# Designing a Minibinder for an Asgard SnoaL-like Protein

How does a small helical protein grip a surface that mixes hydrophobic side chains, charged groups and exposed backbone? Covering nonpolar surface is generally favorable, but a polar group taken out of water needs a new partner. That is the problem posed by our target, a SnoaL-like domain-containing protein from the Asgard group, where helix, strand and loop all contribute to one site.

Target sequence: MLTTNPKLIAEVKSFFEEFVAAYPKDDLDRYLNLFSQDENLVMFGTSHKWLGWEEYKTAPAEEKERLGEITLTYDWLKINTHESVAWIASEVKVQFKVGEEWRIIPARLTGVVKKFQDKWKIVQGHISVSG

Starting minibinder, 81 residues: SAEEFRRMSIEERRAAMLADMDEVIEHMVDDPSEAFAFAALLSFFPLDPNDPEDAALRREMKAEFRERRRRARERREREAQ

Predicted starting complex, target first:
Amino acid sequence: MLTTNPKLIAEVKSFFEEFVAAYPKDDLDRYLNLFSQDENLVMFGTSHKWLGWEEYKTAPAEEKERLGEITLTYDWLKINTHESVAWIASEVKVQFKVGEEWRIIPARLTGVVKKFQDKWKIVQGHISVSG
Amino acid sequence: SAEEFRRMSIEERRAAMLADMDEVIEHMVDDPSEAFAFAALLSFFPLDPNDPEDAALRREMKAEFRERRRRARERREREAQ
């Protein structure tokens, strides 16, 4: 049975707020430092997968180059924790420009974060849009 | 606007989506995700999934989007050679 730990939930929520705020902007290192930078990282995009940090490390910069600045916000966030691990689910809005007009795309996000030496890192992520 | 779109006939909705489609495709031609790019198109055209006509229009637009995007990406590949 999962137990509720308010301190861990608050830490993970704060981490998620940092993830949203840092979502690819000019300071890419702020965003990249939120990830576990090893071979066990798994990231799924809306049609792609990256297995390990070496594959994923250039993906945020490439996305920003293709879409320009992206603003991420969320409608709701659910956090579950067990020991040093948390899993999350959220519905987010991805916003960027096409021409002069902002597009707002609803997306579903799930992820797994793990605490290493008092710091939370993303170890797995998945984002999808309605097909 | 979303309100204006909802008042359109199905033929007018189709025309409005097709007019925007090429701009979205061109802007996102290098994005590998067809689903994400199509979602960008849909962001301006609030189709009701419970309305049979809108559901049919969405399927039609998805097929057209896929074909136009495929051709645009093939053209980009030829130009890069």

All structures, and every verdict on whether binding rises, falls or holds, are computed rather than measured. Each mutant is made from the current lead, the best design so far, and compared with it.

## Ala35→Leu + Ala39→His

The Ala35→Leu + Ala39→His substitutions are predicted to enhance affinity for the target. In binder helix 3, Ala35 only grazes target Val129, while Ala39 rests on Ile105 and Val129. Leucine reaches farther, covering target Val129 and Gly131. Histidine keeps alanine's contacts and adds a hydrogen bond to the target's Ser130 backbone. Binder Ser43 also gains a hydrogen bond to the backbone of target Ile104.

The larger side chains plausibly fill unused space, though their contributions cannot be separated. Both edits are carried forward.

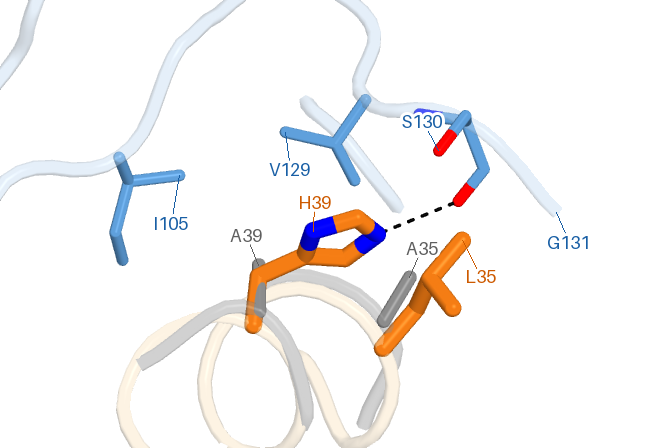
Ala35→Leu and Ala39→His beside target Ile105, Val129, Ser130 and Gly131, with old side chains gray, new ones orange and target residues blue. The close-ups each come from a single predicted structure, whose polar contacts are dashed; the text counts only contacts that most of the models share.

## Val24→Arg + Ser33→Asn

Here Val24→Arg + Ser33→Asn is examined. Predicted binding is greatly diminished. In the current lead, Val24 of helix 2 lightly touches target Val98 and Arg103, and loop residue Ser33 hydrogen-bonds to target Thr46. The mutant cannot be placed reliably on the target, so its contacts offer no explanation, and repulsion between the arginines is only a guess. Neither edit is kept.

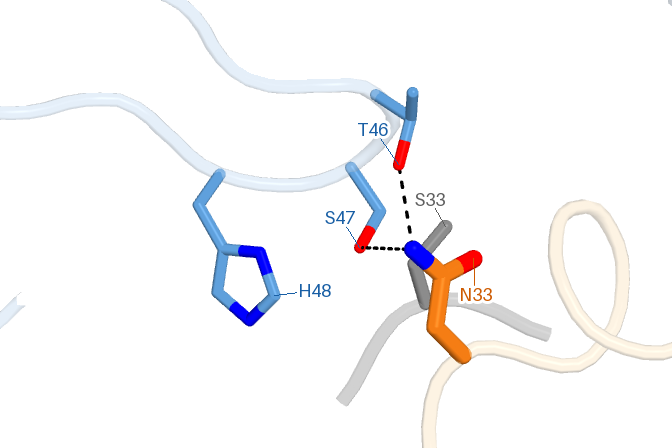
Ser33→Asn with target Thr46, Ser47 and His48.

## Leu35→Asn + Arg58→Met

For the Leu35→Asn + Arg58→Met mutant, binding is expected to deteriorate. Binder Asn35 still meets target Val129 and hydrogen-bonds to the Ser130 backbone, but gives up leucine's contact with Gly131. In binder helix 4, Arg58 donates a hydrogen bond to the backbone of that same glycine, whereas methionine finds no lasting contact. Either loss could be responsible, and the current lead stands.

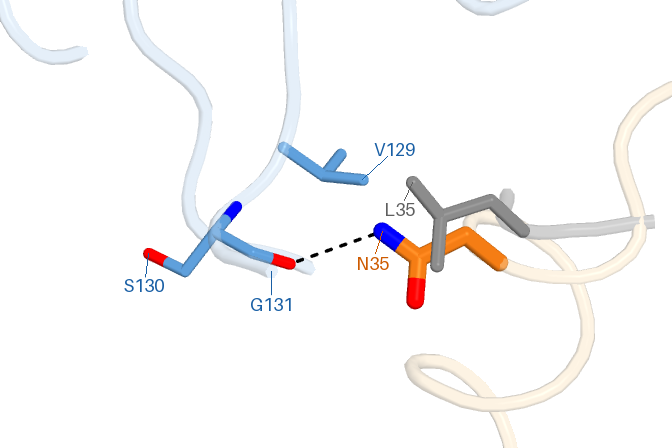
Leu35→Asn beside target Val129, Ser130 and Gly131.

## Asp30→Phe + Leu35→Tyr

The Asp30→Phe + Leu35→Tyr substitutions sharply reduce predicted affinity. Binder loop position 30 only brushes target Arg66 with either side chain. Tyrosine at 35, despite its size, scarcely reaches target Val129 and leaves Gly131 uncovered. Binder Ser43 also loses its hold on target Arg103 and Ile104, suggesting that a poorly fitting ring may shift helix 3. Both edits are dropped.

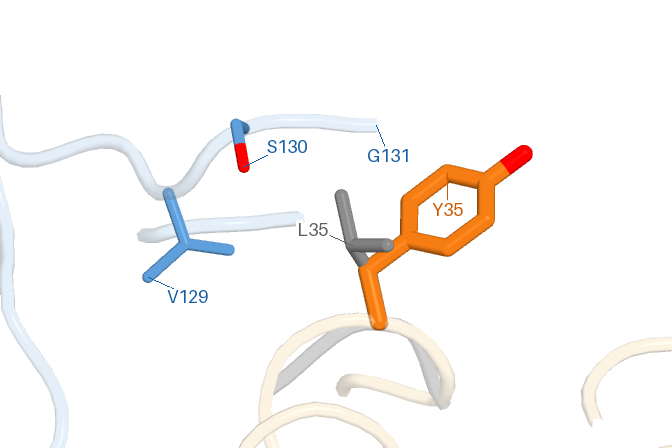
Leu35→Tyr beside target Val129, Ser130 and Gly131.

## Phe44→Glu

Here Phe44→Glu is examined alone. Modelled binding is essentially unaffected. Binder Phe44, in a loop, lies against target Glu101 and Arg103. Glutamate keeps the arginine contact but brings a negative charge close to Glu101. The ring therefore seems dispensable, and the neighboring positive charge may offset the repulsion. The current lead retains phenylalanine.

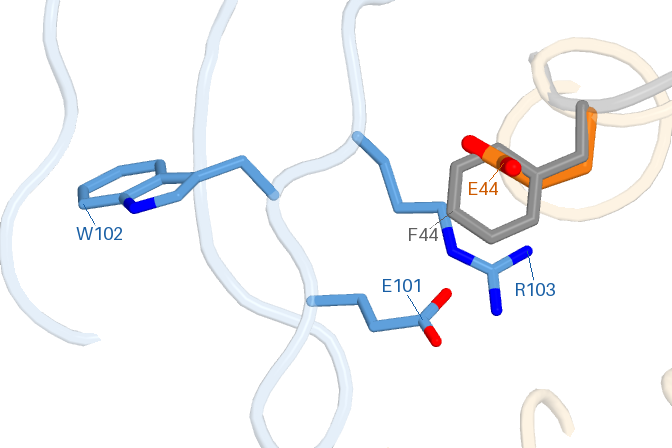
Phe44→Glu with target Glu101, Trp102 and Arg103.

## Ser33→His + Phe44→Glu

For the Ser33→His + Phe44→Glu mutant, predicted binding deteriorates. Binder Glu44 behaves as before. His33 trades serine's hydrogen bond to target Thr46 for contact with Ser47, and binder Ser43 disengages from target Arg103 and Ile104. Since the glutamate alone is about neutral, histidine is the likelier cause, perhaps being too bulky to take serine's place. The mutant is set aside.

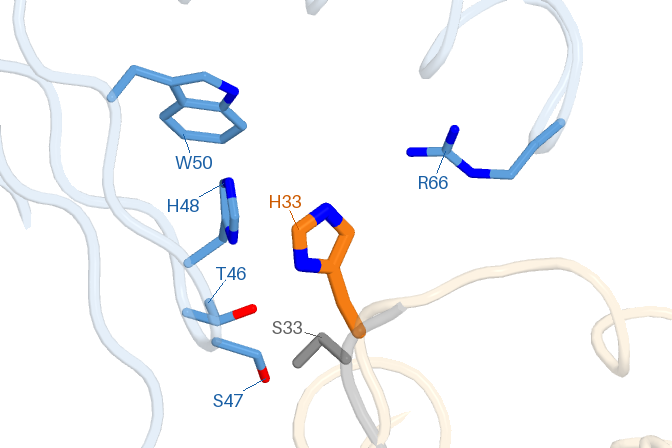
Ser33→His among target Thr46, Ser47, His48, Trp50 and Arg66.

## Met28→Asn

The Met28→Asn substitution reduces computed affinity. From binder helix 2, methionine lays its flexible, nonpolar chain against target Phe96. The shorter, polar asparagine makes only glancing contact with target Leu67, Phe96 and Val98. This hydrophobic patch probably offers an amide little in exchange for the water it sheds. Met28 stays.

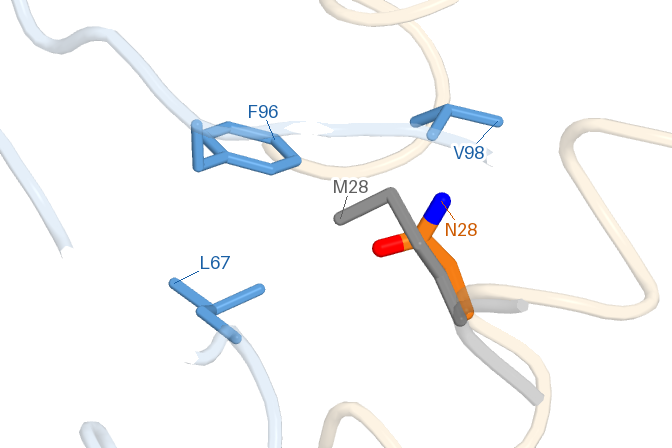
Met28→Asn facing target Leu67, Phe96 and Val98.

## Asp31→Tyr

Here Asp31→Tyr is examined. Predicted binding is enhanced by it. Asp31, in the binder loop between helices 2 and 3, forms a salt bridge with target Arg66. Tyrosine gives that up, spreads across target Glu63, Arg66 and Leu67, and hydrogen-bonds to Glu63.

Exposed salt bridges are often worth little because water competes for both charges. A ring that covers the carbon portions of charged side chains while offering a hydroxyl apparently does more here. Tyr31 joins the current lead.

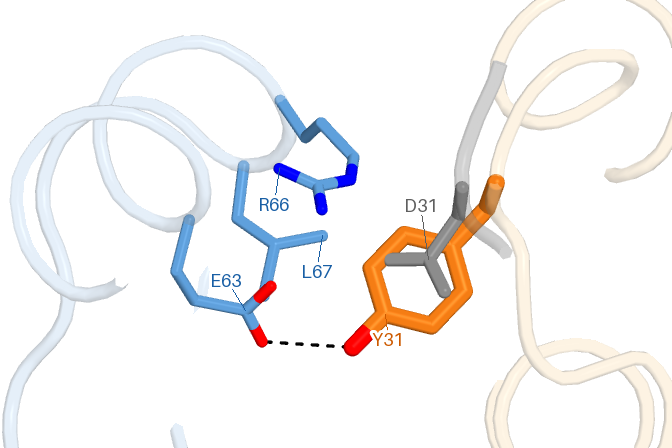
Asp31→Tyr beside target Glu63, Arg66 and Leu67.

## Met28→Val + Leu41→Trp

For the Met28→Val + Leu41→Trp mutant, binding is predicted to deteriorate severely. Binder Val28 contacts target Val98 instead of Phe96, while position 41 in helix 3 remains at the fringe of target Arg103. Elsewhere, binder Asp20 loses its salt bridge to Arg103, and binder Tyr31 separates from target Glu63. Such scattered losses suggest a change in how the binder sits, which either edit could cause. Neither is retained.

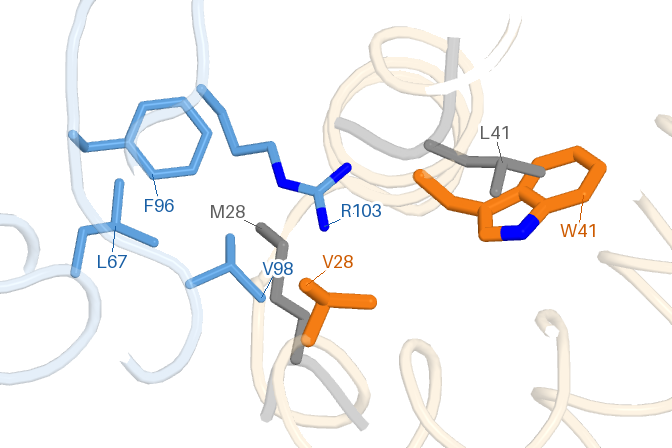
Met28→Val and Leu41→Trp with target Leu67, Phe96, Val98 and Arg103.

## Met28→Phe + His39→Ala

The Met28→Phe + His39→Ala substitutions greatly reduce modelled affinity. Binder Phe28 keeps target Phe96 and adds Leu67. In the current lead, however, His39 hydrogen-bonds to both the backbone and side chain of target Ser130, and alanine retains only the Ile105 contact. Other contacts rearrange, with binder Ser43 slipping off target Arg103. The missing hydrogen bonds are a plausible cause, though the rigid ring may contribute. The current lead is unchanged.

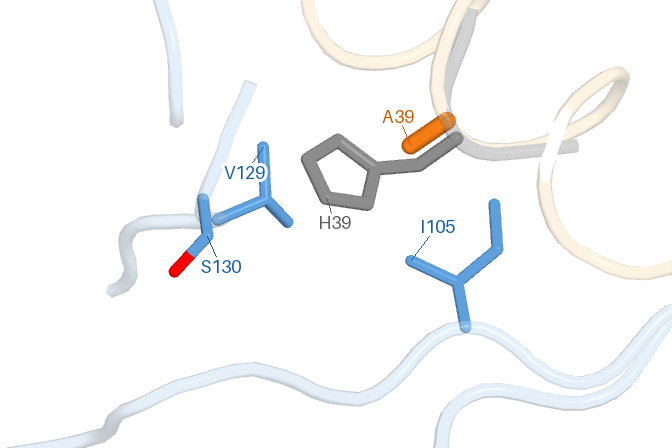
His39→Ala beside target Ile105, Val129 and Ser130.

## Tyr31→Lys + His39→Gln

Here Tyr31→Lys + His39→Gln is examined. Computed binding is strongly diminished. Binder Lys31 forms a salt bridge with target Glu63 but lacks tyrosine's broad packing. Gln39 preserves the hydrogen bond to the target's Ser130 backbone while losing the one to its side chain. Binder Leu35 also leaves target Val129, and binder Ser43 releases target Ile104. A new charge pair apparently cannot repay these losses, and both edits are discarded.

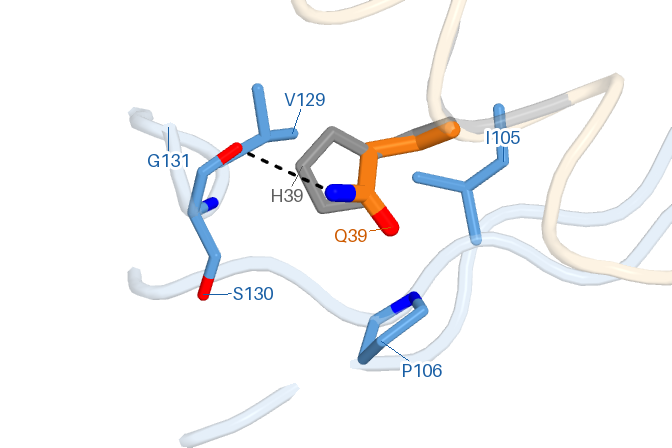
His39→Gln with target Ile105, Pro106, Val129, Ser130 and Gly131.

## Ser33→Gly + His39→Ala

For the Ser33→Gly + His39→Ala mutant, binding is expected to weaken. Glycine has no hydroxyl for target Thr46, although its backbone hydrogen-bonds to Ser47. Ala39 again abandons target Ser130, and binder Leu35 and Ser43 lose target Val129 and Ile104, respectively. The recurring decline points toward a role for His39, without isolating it. The current lead holds.

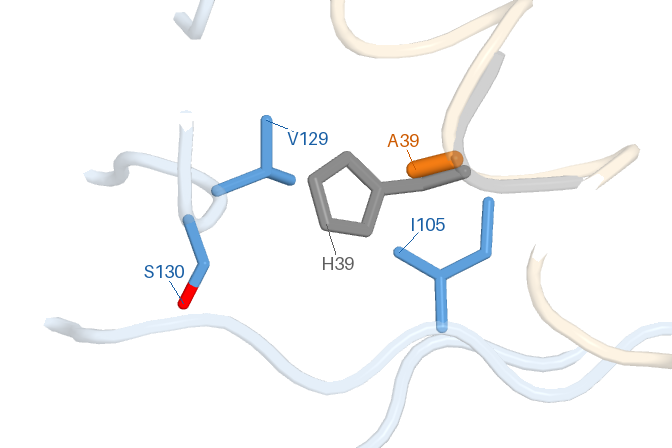
His39→Ala with target Ile105, Val129 and Ser130.

## His39→Phe + Arg58→Gln

The His39→Phe + Arg58→Gln substitutions are predicted to reduce affinity by a large margin. Binder Phe39 covers target Ile105, Val129, Ser130 and Gly131, but its ring cannot make histidine's hydrogen bonds. The shorter Gln58 loses arginine's bond to target Gly131, and binder Ser43 loses its bond to target Ile104. Packing alone seems insufficient along this end of the target chain. Neither edit goes forward.

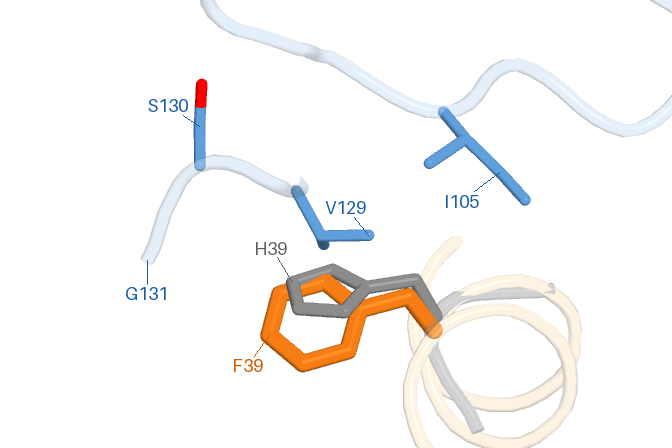
His39→Phe beside target Ile105, Val129, Ser130 and Gly131.

## Pro32→Lys + Lys62→Phe

Here Pro32→Lys + Lys62→Phe is examined. Modelled binding is diminished. Binder Pro32 rests on target His48 and Arg66, whereas lysine keeps only His48. In binder helix 4, Phe62 loses the faint contact that Lys62 makes with target Gly131. Removing proline may loosen the binder loop, but the paired edits and small contact shifts elsewhere leave the cause uncertain. Both are dropped.

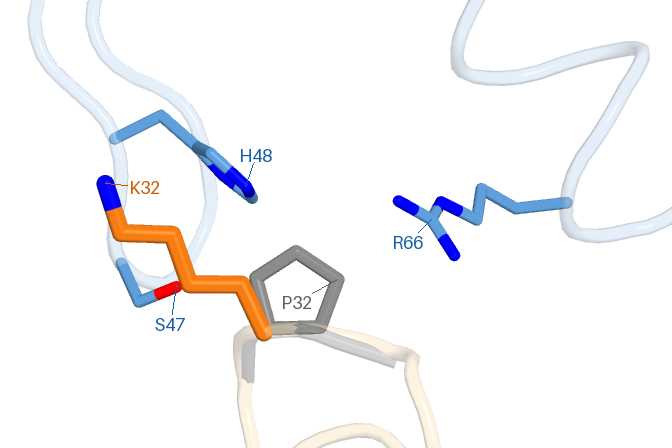
Pro32→Lys near target Ser47, His48 and Arg66.

## Glu23→Arg + Leu35→Ile

For the Glu23→Arg + Leu35→Ile mutant, predicted binding persists roughly unchanged. Isoleucine covers target Val129 and Gly131 as leucine does, suggesting that either branched aliphatic chain serves. Binder Glu23, in helix 2, only skims target Val98 and Gly99 in the current lead. Arginine there approaches the like charge of target Arg103, with no evident net penalty for the mutant. The edits are not adopted.

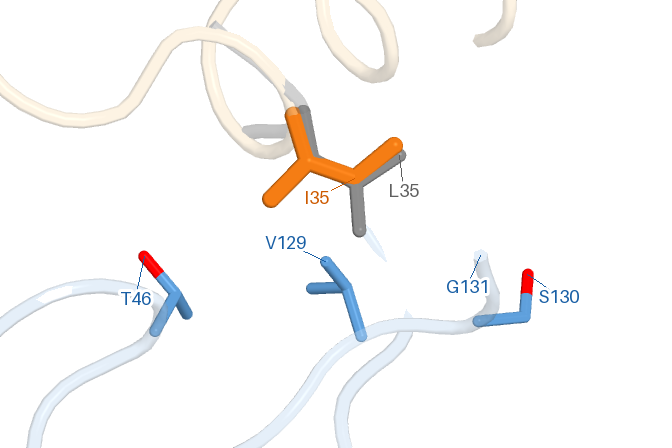
Leu35→Ile with target Thr46, Val129, Ser130 and Gly131.

## Phe36→Val + Phe44→Pro

The Phe36→Val + Phe44→Pro substitutions enhance predicted affinity. Phe36, in binder helix 3, touches target Thr46, Leu67, Phe96 and Ile105, while valine meets Thr46 and Val129. Binder Pro44 keeps target Arg103 and lets go of Glu101. Meanwhile binder Ala40 settles onto target Phe96 and Arg103, although binder His39 packs less against target Ser130.

A smaller residue at 36 may let the helix seat more closely, and proline may stiffen the following loop, but neither effect is isolated. Both edits enter the current lead.

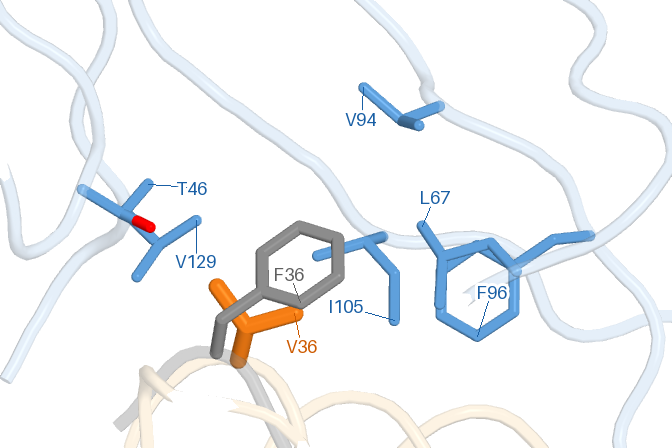
Phe36→Val among target Thr46, Leu67, Val94, Phe96, Ile105 and Val129.

## Tyr31→Ala

Here Tyr31→Ala is examined. Computed binding is diminished by it. Alanine makes no persistent target contact, forfeiting tyrosine's hydrogen bond to target Glu63 and its packing across Glu63, Arg66 and Leu67. A new backbone hydrogen bond from binder Pro32 to target Ser47 apparently fails to compensate. This supports a direct contribution from tyrosine, which is retained.

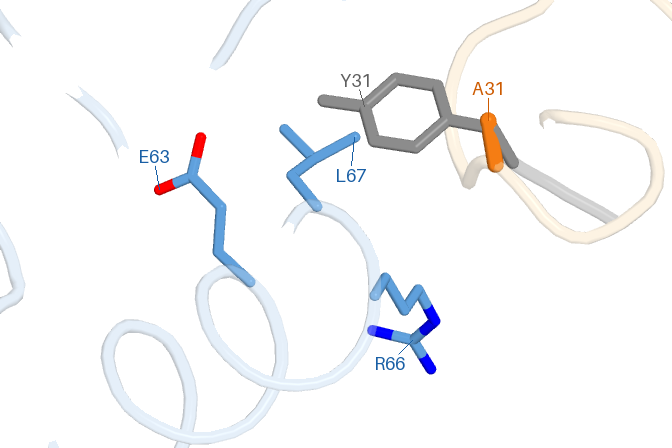
Tyr31→Ala beside target Glu63, Arg66 and Leu67.

## The final design

The best design carries Asp31→Tyr + Ala35→Leu + Phe36→Val + Ala39→His + Phe44→Pro. It is predicted to bind far better than the starting design, and its interface is modelled with confidence.

Final sequence: SAEEFRRMSIEERRAAMLADMDEVIEHMVDYPSELVAFHALLSPFPLDPNDPEDAALRREMKAEFRERRRRARERREREAQ

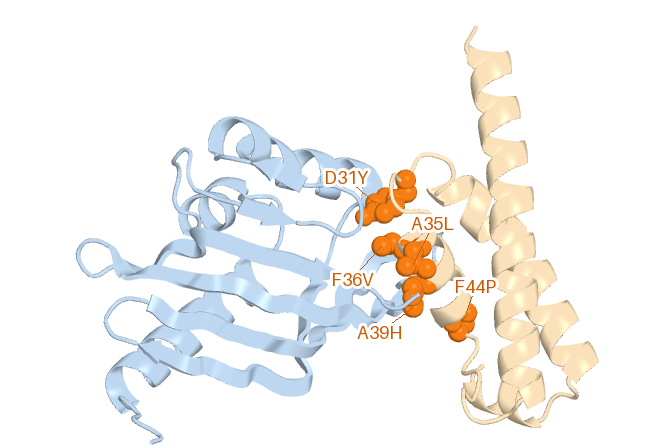
The whole final complex, with the target pale blue, the binder pale orange and side chains that differ from the start as orange spheres.

## What this target wants from a binder

The predictions favor side chains that combine packing with hydrogen bonding. The clearest case is tyrosine at binder position 31, against target Glu63, Arg66 and Leu67. Along target Val129 to Gly131, they favor leucine or isoleucine at binder position 35, histidine at 39 and arginine at 58, although that evidence comes from paired edits.

On the target's strands, the favored arrangement puts binder Met28 against Phe96 and Val98, with binder Asp20, Ala40 and Ser43 engaging target Arg103. Every mutant that loses the hydrogen bond from binder Ser43 to target Ile104 has weaker predicted binding. The predictions also favor keeping binder Pro32 and Ser33, and prefer valine at 36 together with proline at 44 over the two phenylalanines.

They argue against a short polar residue at binder position 28 and against trimming 31 to alanine. More tentatively, they discourage enlarging 33, putting tyrosine or asparagine at 35, and removing the hydrogen-bonding groups at 39 and 58.